# Tuning a minibinder against an anti-sigma factor antagonist, swap by swap

The target is an anti-sigma factor antagonist from a Leptospiraceae bacterium.

Target sequence: MSDSSLSIQKQESGGVTIVKVAGKLDAKTAPGLNNELKGLIAVGKVKLVIDMSGVSYIASAGVGTLKANLVAAKKASGDLRLAGLTSEVRDVLDVLGFTKLFVVTPSVADAMNGL

Starting binder, the first baseline: SRSEADEEALAFLVSLIDRAFDLAGNPKAVLELLREHRHRIEPFPDAKNKRVKKAYAMLLDLFDEAREEERQ

Backbone model:
């Protein structure tokens, strides 16, 4: 039960919602992130930066969650950007060719530029 | 060649993973998609290419998740 956990913290800055995620993003934890992101988009917070710097592991469910909410944010004339990818997460996204679907930056500040 | 075959295998696996993501929430459709292509998936357990192996492992995760969801 507690072997797989994810913390999610949100803050607002200049019309952008920053979602800081830490832990493992897998089949057990992805639904919680999905609910948070869907909830934000549903209330019109569609300029999203996901701070991924604390994510040590990502599985298929996590990747699917990020893609689904990218699509939803873009449909609502927003975006979902990724900041601070760890090497493990970047490798997974690179294998799938998903790195080029997102704006990926070294830092949250960089990801916020142009949002 | 081997490297061309690996690139084709990777592209195929990635396309299936992406299609499975589009079917999220519909485990029967995910299982049907994977079953429809299983003859092309089955050879990959022995793949030596690291990227192909990783894509195959991710596809298996999707299959297992879909089977578990259907049982509920």
């Amino acid at each position: 039960m507690s072997d797989s956990s994810l913390s999610i913290q949100k803050q607002e800055s200049g019309g952008v919602t920053i979602v800081k995620v830490a832990g493992k993003l897998d089949a057990k934890t992805a639904p919680g992130l999905n609910n948070e992101l869907k909830g934000l988009i549903a209330v019109g917070k569609v300029k999203l930066v996901i701070d991924m710097s604390g994510v040590s592991y990502i599985a298929s469910a996590g990747v699917g969650t990020l893609k689904a909410n990218l699509v939803a944010a873009k449909k609502a004339s927003g975006d979902l950007r990724l900041a601070g990818l760890t090497s493990e997460v970047r490798d997974v996204l690179d294998v799938l060719g998903f790195t080029k679907l997102f704006v990926v930056t070294p830092s949250v500040a960089d990801a916020m530029n142009g949002l | 060649s081997r490297s061309e075959a690996d690139e084709e295998a990777l592209a195929f696996l990635v396309s299936l993973i992406d299609r499975a993501f589009d079917l999220a929430g519909n485990p029967k459709a995910v299982l049907e998609l994977l079953r429809e292509h299983r003859h092309r998936i089955e050879p990959f357990p022995d793949a030596k290419n690291k990227r192909v192996k990783k894509a195959y492992a991710m596809l298996l995760d999707l299959f297992d998740e879909a089977r578990e969801e259907e049982r509920q």

Every structure and every binding verdict below comes from computer prediction; nothing was measured in a lab.

## D61G

The first variant replaced Asp61, on the binder's third helix, with glycine, and it ranked worse than the starting design. In the baseline, Asp61 only grazed the target's Ala59 and Ser60. With Gly61, the model no longer placed the binder with any confidence, so there are no new contacts to compare. Glycine has no side chain and tends to loosen a helix, which may be the problem, since little direct contact was at stake. The starting design remained the baseline.

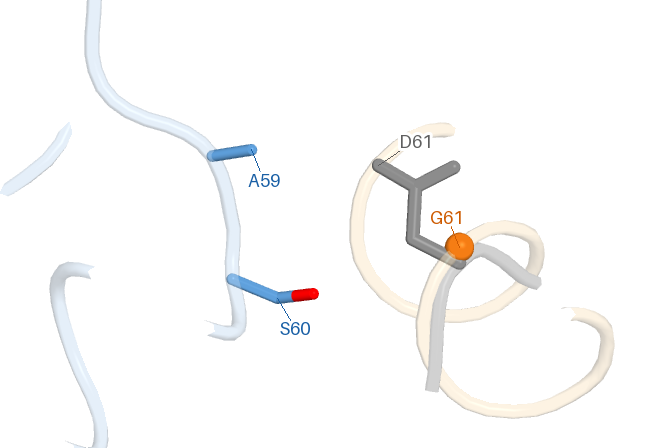
Close-up of D61G, with the old side chain in gray, the new one in orange and the target's Ala59 and Ser60 in blue. The close-ups each come from a single predicted structure, whose polar contacts are dashed; only those that persist from model to model count as bonds in the text.

## I17M

This variant swapped Ile17, on the binder's first helix, for methionine. Predicted affinity fell. Ile17 rests against the target's Leu96, and Met17 did the same, so the contact list doesn't separate the two. One possible reason is that methionine is the more flexible side chain and loses more freedom when it is pinned at an interface. The baseline kept Ile17.

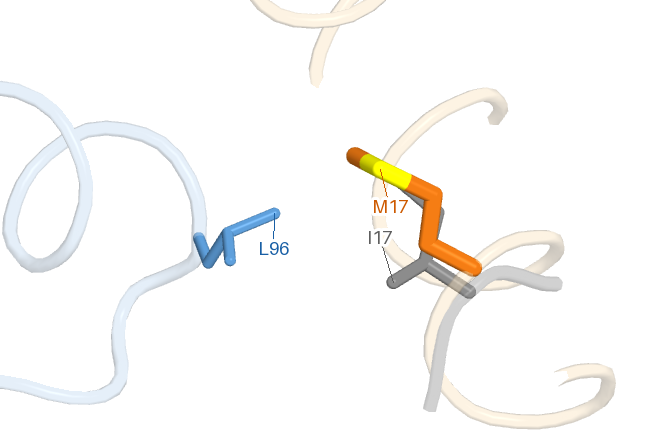
Close-up of I17M beside the target's Leu96.

## V14Q with D22F

Two swaps on the first helix came together here: Val14 to glutamine and Asp22 to phenylalanine. The pair was predicted to weaken binding. Val14 sat against the target's Leu96; Gln14 kept that contact and its side chain added a hydrogen bond to the backbone of the target's Val95. Asp22 had formed a salt bridge with the target's Lys67, while Phe22 found no steady partner at all. Binder Lys54 also picked up a contact with the target's Asp91. The lost charge pairing at position 22 is a plausible cause, but the two swaps were never tested apart. Neither was carried forward.

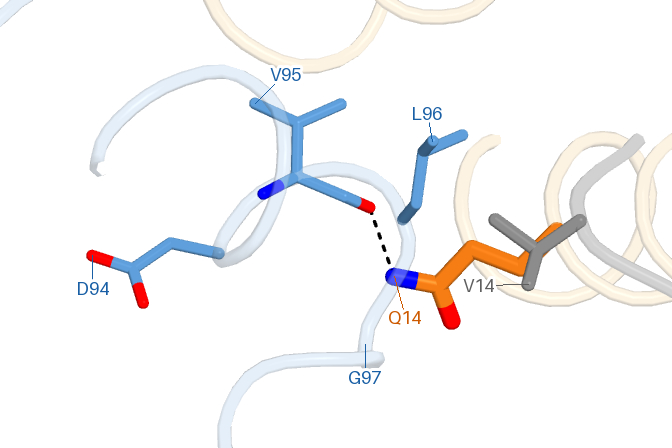
Close-up of V14Q, with the target's Asp94, Val95, Leu96 and Gly97.

## I17L

Position 17 came up again, this time as leucine, and the variant ranked worse than the baseline. Ile17's firm contact with the target's Leu96 shrank to a light touch on Leu96 and Ser60. Elsewhere, binder Arg51 gained a side-chain hydrogen bond to the backbone of the target's Val95, but binder Asp22 lost its salt bridge with the target's Lys67. Leucine is as greasy as isoleucine and the same size, so the difference probably lies in the shape of the side chain. Ile17 stayed.

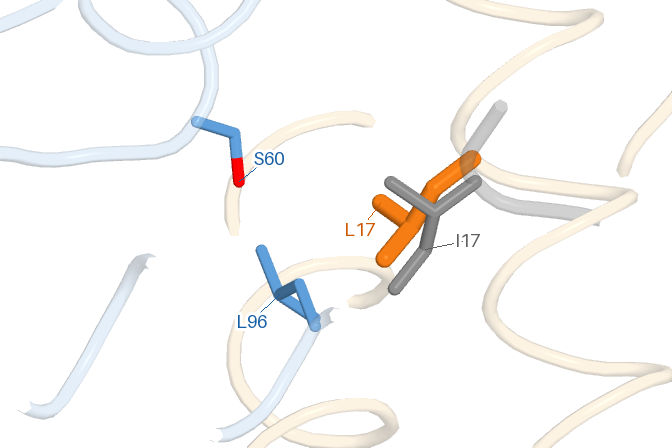
Close-up of I17L, with the target's Ser60 and Leu96.

## D18E

Asp18, on the first helix, became glutamate, and the swap was predicted to impair binding. Asp18 had done two jobs, forming a salt bridge with the target's Lys67 and lying against the target's Phe98. Glu18 kept only the second. Binder Asp22 lost its own salt bridge with Lys67 too, leaving that lysine without either acidic partner. The charge was unchanged, so the extra length of glutamate seems the likeliest culprit. The baseline still carried Asp18.

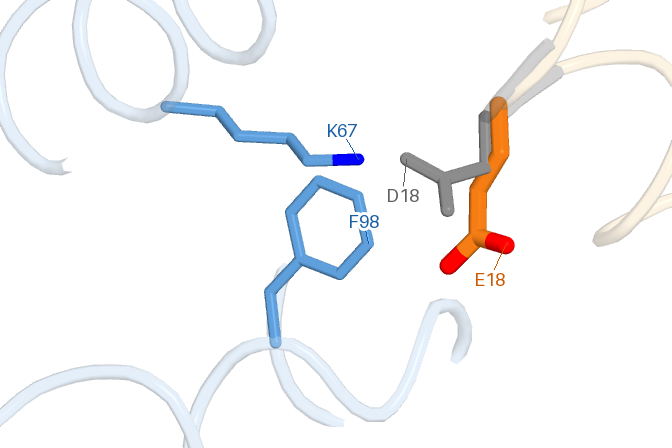
Close-up of D18E, with the target's Lys67 and Phe98.

## R51K with M58F

Both swaps in this variant fell on the third helix: Arg51 to lysine and Met58 to phenylalanine. It ranked worse. Lys51 made only slight contact with the target's Val95, where Arg51 had sat firmly against it. Phe58 still covered the target's Ser60, Val92 and Leu96 and added Ala59, but the hydrogen bond from the binder's backbone at position 58 to Ser60 disappeared. Perhaps the bulky aromatic ring pushed the helix out of its earlier position; the result can't be pinned on either swap alone. The baseline didn't change.

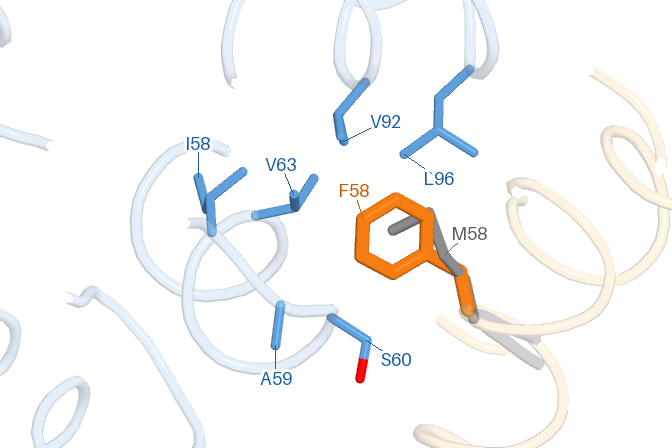
Close-up of M58F, with the target's Ile58, Ala59, Ser60, Val63, Val92 and Leu96.

## F21L with L62K

Here Phe21, on the first helix, became leucine, and Leu62, on the third, became lysine. Predicted affinity fell. Phe21 had covered the target's Ser60, Val63, Gly64 and Phe98, whereas Leu21 reached only Gly64 and Phe98. Leu62's contact with Ser60 thinned to a graze once it was lysine. Binder Met58 also lost both its backbone hydrogen bond to Ser60 and its packing there. A smaller side chain at 21 would be expected to cover less surface, though the lysine may share the blame. Phe21 and Leu62 were both retained.

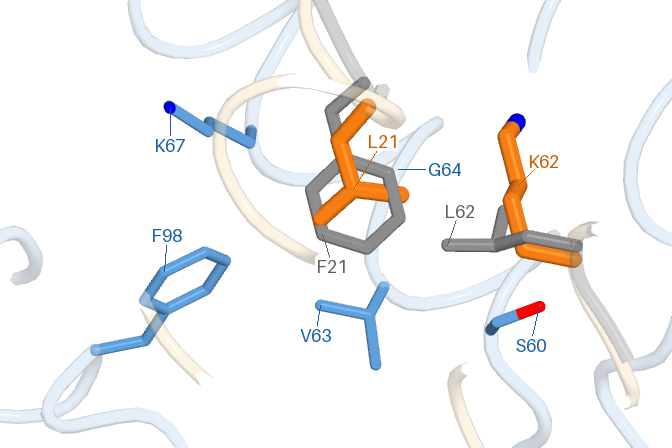
Close-up of F21L and L62K, with the target's Ser60, Val63, Gly64, Lys67 and Phe98.

## D61N with E65S

This variant changed two acidic residues on the third helix, Asp61 to asparagine and Glu65 to serine. It ranked worse than the baseline. Asn61 touched the target's Ala59 and Ser60 as lightly as Asp61 had, adding only a graze on Ala61. Glu65's faint contact with Ala61 gave way to an equally faint one between Ser65 and the target's Ala27. Contacts this weak on both sides don't explain the drop. The starting design was still the baseline.

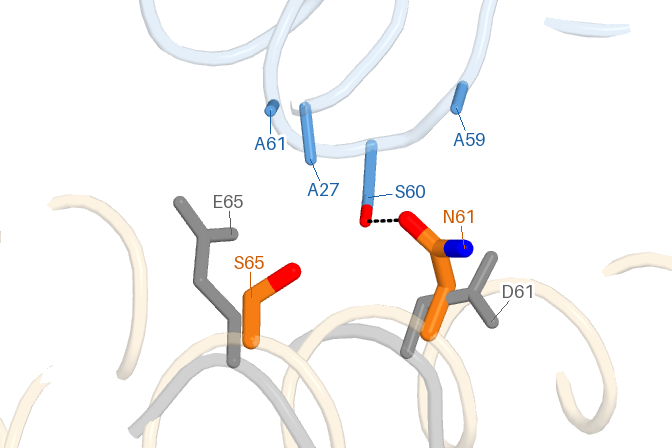
Close-up of D61N and E65S, with the target's Ala27, Ala59, Ser60 and Ala61.

## M58L with D61Q

Met58 became leucine and Asp61 became glutamine, one helical turn apart on the third helix. Together they ranked better. Leu58 kept the backbone hydrogen bond to the target's Ser60 and the packing on Val92 and Leu96, giving up only its packing on Ser60. The larger change was at 61, where a residue that had only brushed the target now made side-chain hydrogen bonds to Tyr57 and Ser60, another to the backbone of Ser60, and a firm contact with Ala59. Glutamine is longer than aspartate and carries no charge, which may suit this polar patch, but the two swaps weren't separated. Both entered the new baseline.

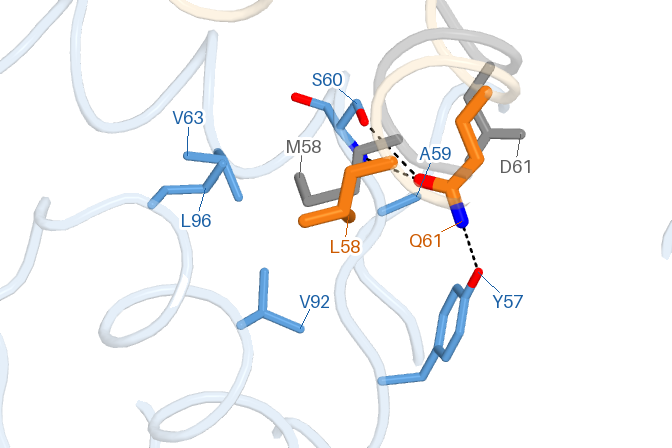
Close-up of M58L and D61Q, with the target's Tyr57, Ala59, Ser60, Val63, Val92 and Leu96.

## L10I with A55Y

Leu10, on the first helix, was swapped for isoleucine, and Ala55, on the third, for tyrosine. The variant ranked far worse than the new baseline. Both original residues had only skimmed the target's Val95, and with the swaps in place the model gave no reliable pose. Tyrosine is much larger than alanine, so a clash at position 55 is a reasonable guess, though not an isolated one. Leu10 and Ala55 were kept.

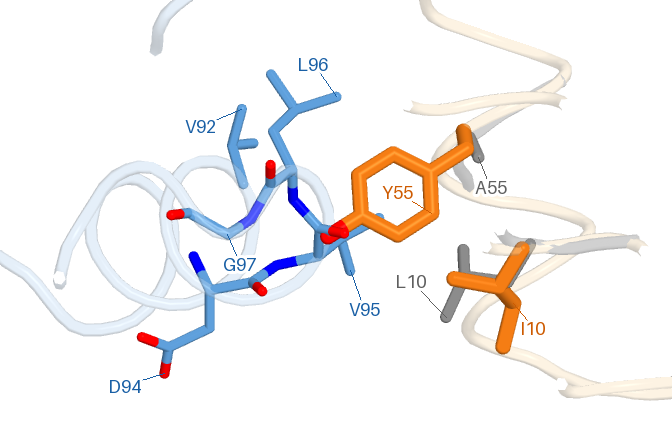
Close-up of A55Y and L10I, with the variant laid onto the earlier design's pose and the target's Val92, Asp94, Val95, Leu96 and Gly97 drawn.

## V30I with L60M

Val30, on the second helix, became isoleucine, and Leu60, on the third, became methionine. The pair was predicted to improve binding. Neither position had a steady contact with the target before or after, and binder Arg51 even loosened its hold on the target's Val95. The contacts therefore don't account for the gain. Better packing inside the binder is possible, since all four side chains are nonpolar, but that is a guess. Both swaps joined the baseline.

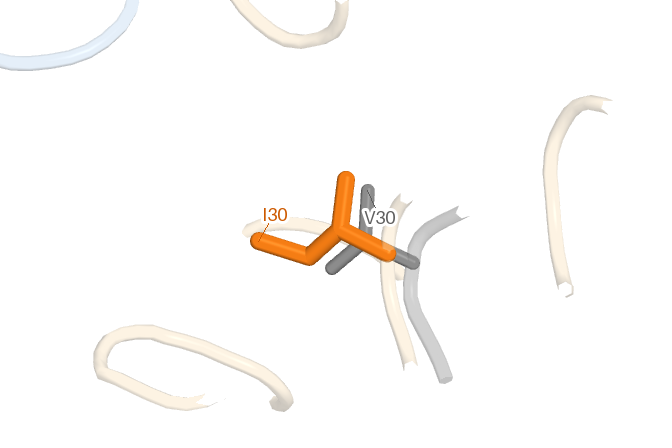
Close-up of V30I, where no target residue lies close enough to be drawn.

## L58Y with Q61I

This variant returned to two positions already changed, turning Leu58 into tyrosine and Gln61 into isoleucine. Predicted affinity fell sharply. In the baseline, Leu58 covered the target's Val92 and Leu96, while Gln61 held its hydrogen bonds to Tyr57 and Ser60. The variant had no confident pose, so what replaced those contacts is unknown. Isoleucine can't form side-chain hydrogen bonds, which would cost position 61 its polar partners, but the bulk of Tyr58 could matter as much. Leu58 and Gln61 stayed in the baseline.

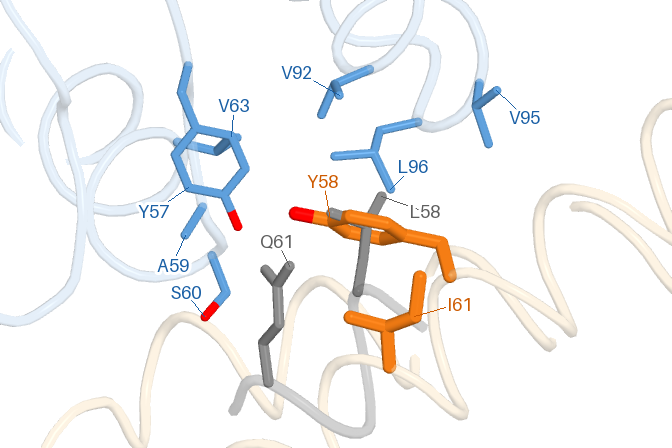
Close-up of L58Y and Q61I, with the target's Tyr57, Ala59, Ser60, Val63, Val92, Val95 and Leu96.

## R51N with K54M

Two basic residues on the third helix were neutralized, Arg51 to asparagine and Lys54 to methionine. The variant ranked about level with the baseline. Asn51 sat more firmly on the target's Val95 than Arg51, which had merely skimmed Val95 and Asp94. Met54 gave up a salt bridge with the target's Asp91 but still lay against Asp91, Val92 and Val95. Nonpolar contact may have made up for the lost charge pairing. With no clear gain, the baseline was left as it was.

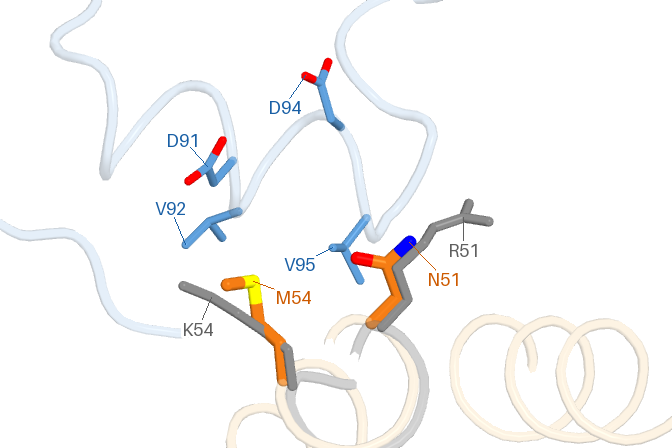
Close-up of K54M and R51N, with the target's Asp91, Val92, Asp94 and Val95.

## E65L

A single swap on the third helix put leucine in place of Glu65, and the variant ranked better. In the baseline of that moment, Glu65 already lay against the target's Ala27, and Leu65 rested on the same residue. The partner didn't change, but the chemistry did: a nonpolar side chain is a more natural match for alanine than a charged one, which probably explains the gain. Leu65 became part of the baseline.

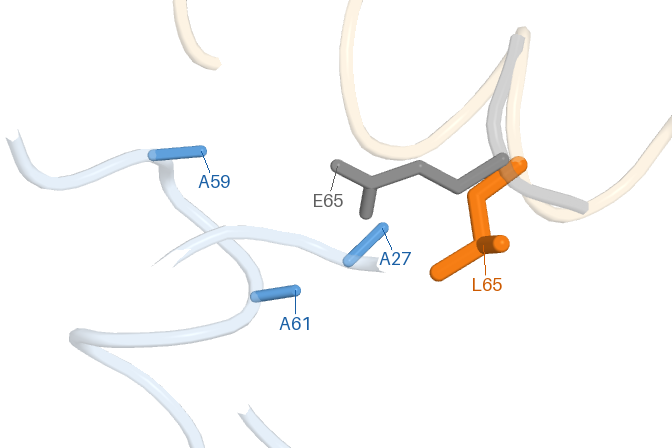
Close-up of E65L, with the target's Ala27, Ala59 and Ala61.

## R40E with R51K

Arg40, on the second helix, was switched to glutamate, reversing its charge, and Arg51 became lysine. Predicted affinity was essentially unchanged. Position 40 had no steady contact with the target in either form. At 51, a light touch on the target's Asp94 and Val95 became a light touch on Val95 alone. With so little contact at either site, a flat result is unsurprising. The baseline kept both arginines.

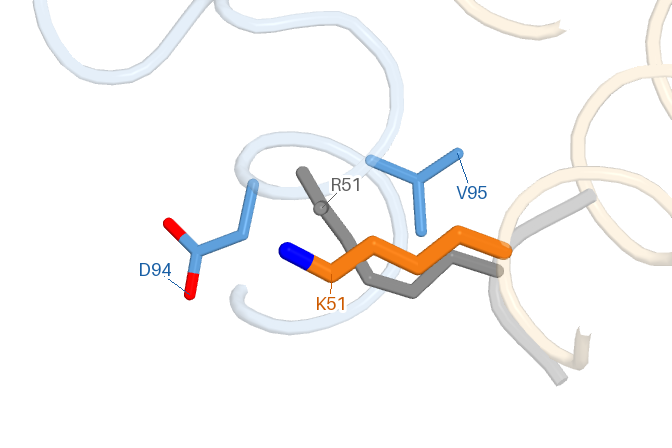
Close-up of R51K, with the target's Asp94 and Val95.

## K54L with A57R

On the third helix, Lys54 became leucine and Ala57 became arginine. The variant was predicted to bind about as well as the baseline. Lys54 had salt bridges with the target's Glu88 and Asp91 and lay on Val95; Leu54 lost the charge pairing but packed on Asp91, Val92 and Val95. Arg57 added only faint contacts with the target's Tyr57, Glu88 and Val92. As with methionine at 54, greasy contact may have offset the missing salt bridges. Neither swap was adopted.

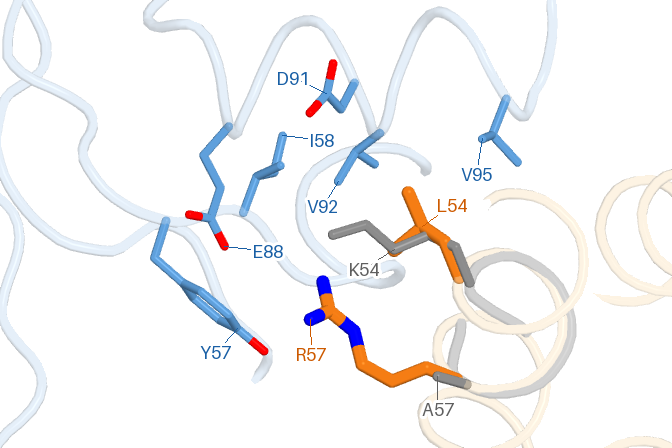
Close-up of K54L and A57R, with the target's Tyr57, Ile58, Glu88, Asp91, Val92 and Val95.

## The best design

The overall best is the baseline that emerged from E65L. It carries V30I, M58L, L60M, D61Q and E65L, and it ranked far better than the starting design, with a confidently predicted interface.

Final sequence: SRSEADEEALAFLVSLIDRAFDLAGNPKAILELLREHRHRIEPFPDAKNKRVKKAYALLMQLFDLAREEERQ

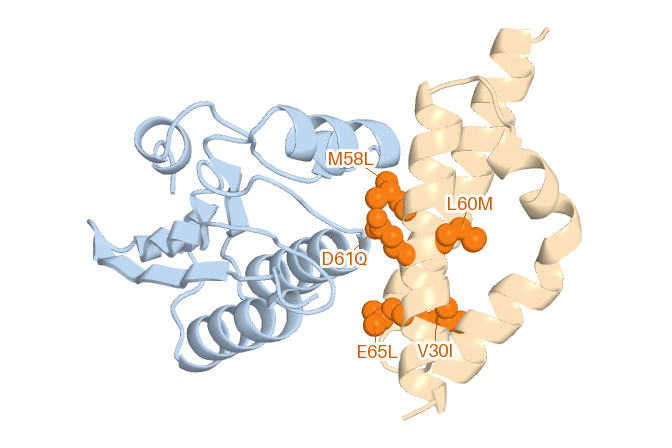
The whole final complex, with the target in pale blue, the binder in pale orange and the side chains that differ from the start as orange spheres.

## What this target wants from a binder

The predictions favor a mostly nonpolar face framed by a few well-placed polar and charged residues. On the first helix, Ile17 is the clearest case: methionine and leucine each ranked worse alone, so the branched side chain facing the target's Leu96 is worth keeping. Val14 rests on the same leucine. Phe21 covers Ser60, Val63, Gly64 and Phe98, and an aromatic side chain looks preferable to a smaller one there, though leucine was tried only alongside L62K.

Position 18 favors a short acid to pair with the target's Lys67, as glutamate alone ranked worse. Asp22 could support that pairing, but its salt bridge is absent from the final interface.

On the third helix, position 58 seems to want a flexible or compact nonpolar side chain over the target's Val92 and Leu96. Both aromatic swaps there did badly, always with a partner swap. Position 61 favors glutamine, which can hydrogen-bond with Tyr57 and Ser60; glycine alone ranked worse, and asparagine and isoleucine fared poorly in pairs. Leu62 adds nonpolar contact at Ser60, and position 65 favors leucine against Ala27.

Position 54 is more forgiving. Lysine can pair with Glu88 and Asp91, yet methionine and leucine came out about even in paired variants. Position 51 also offered no clear gain.

The main things to avoid are glycine at 61, a longer acid at 18 and, more tentatively, large aromatics at 55 and 58. Finally, V30I with L60M is a reminder that swaps away from the target can still shift a prediction, even when the contacts can't say why.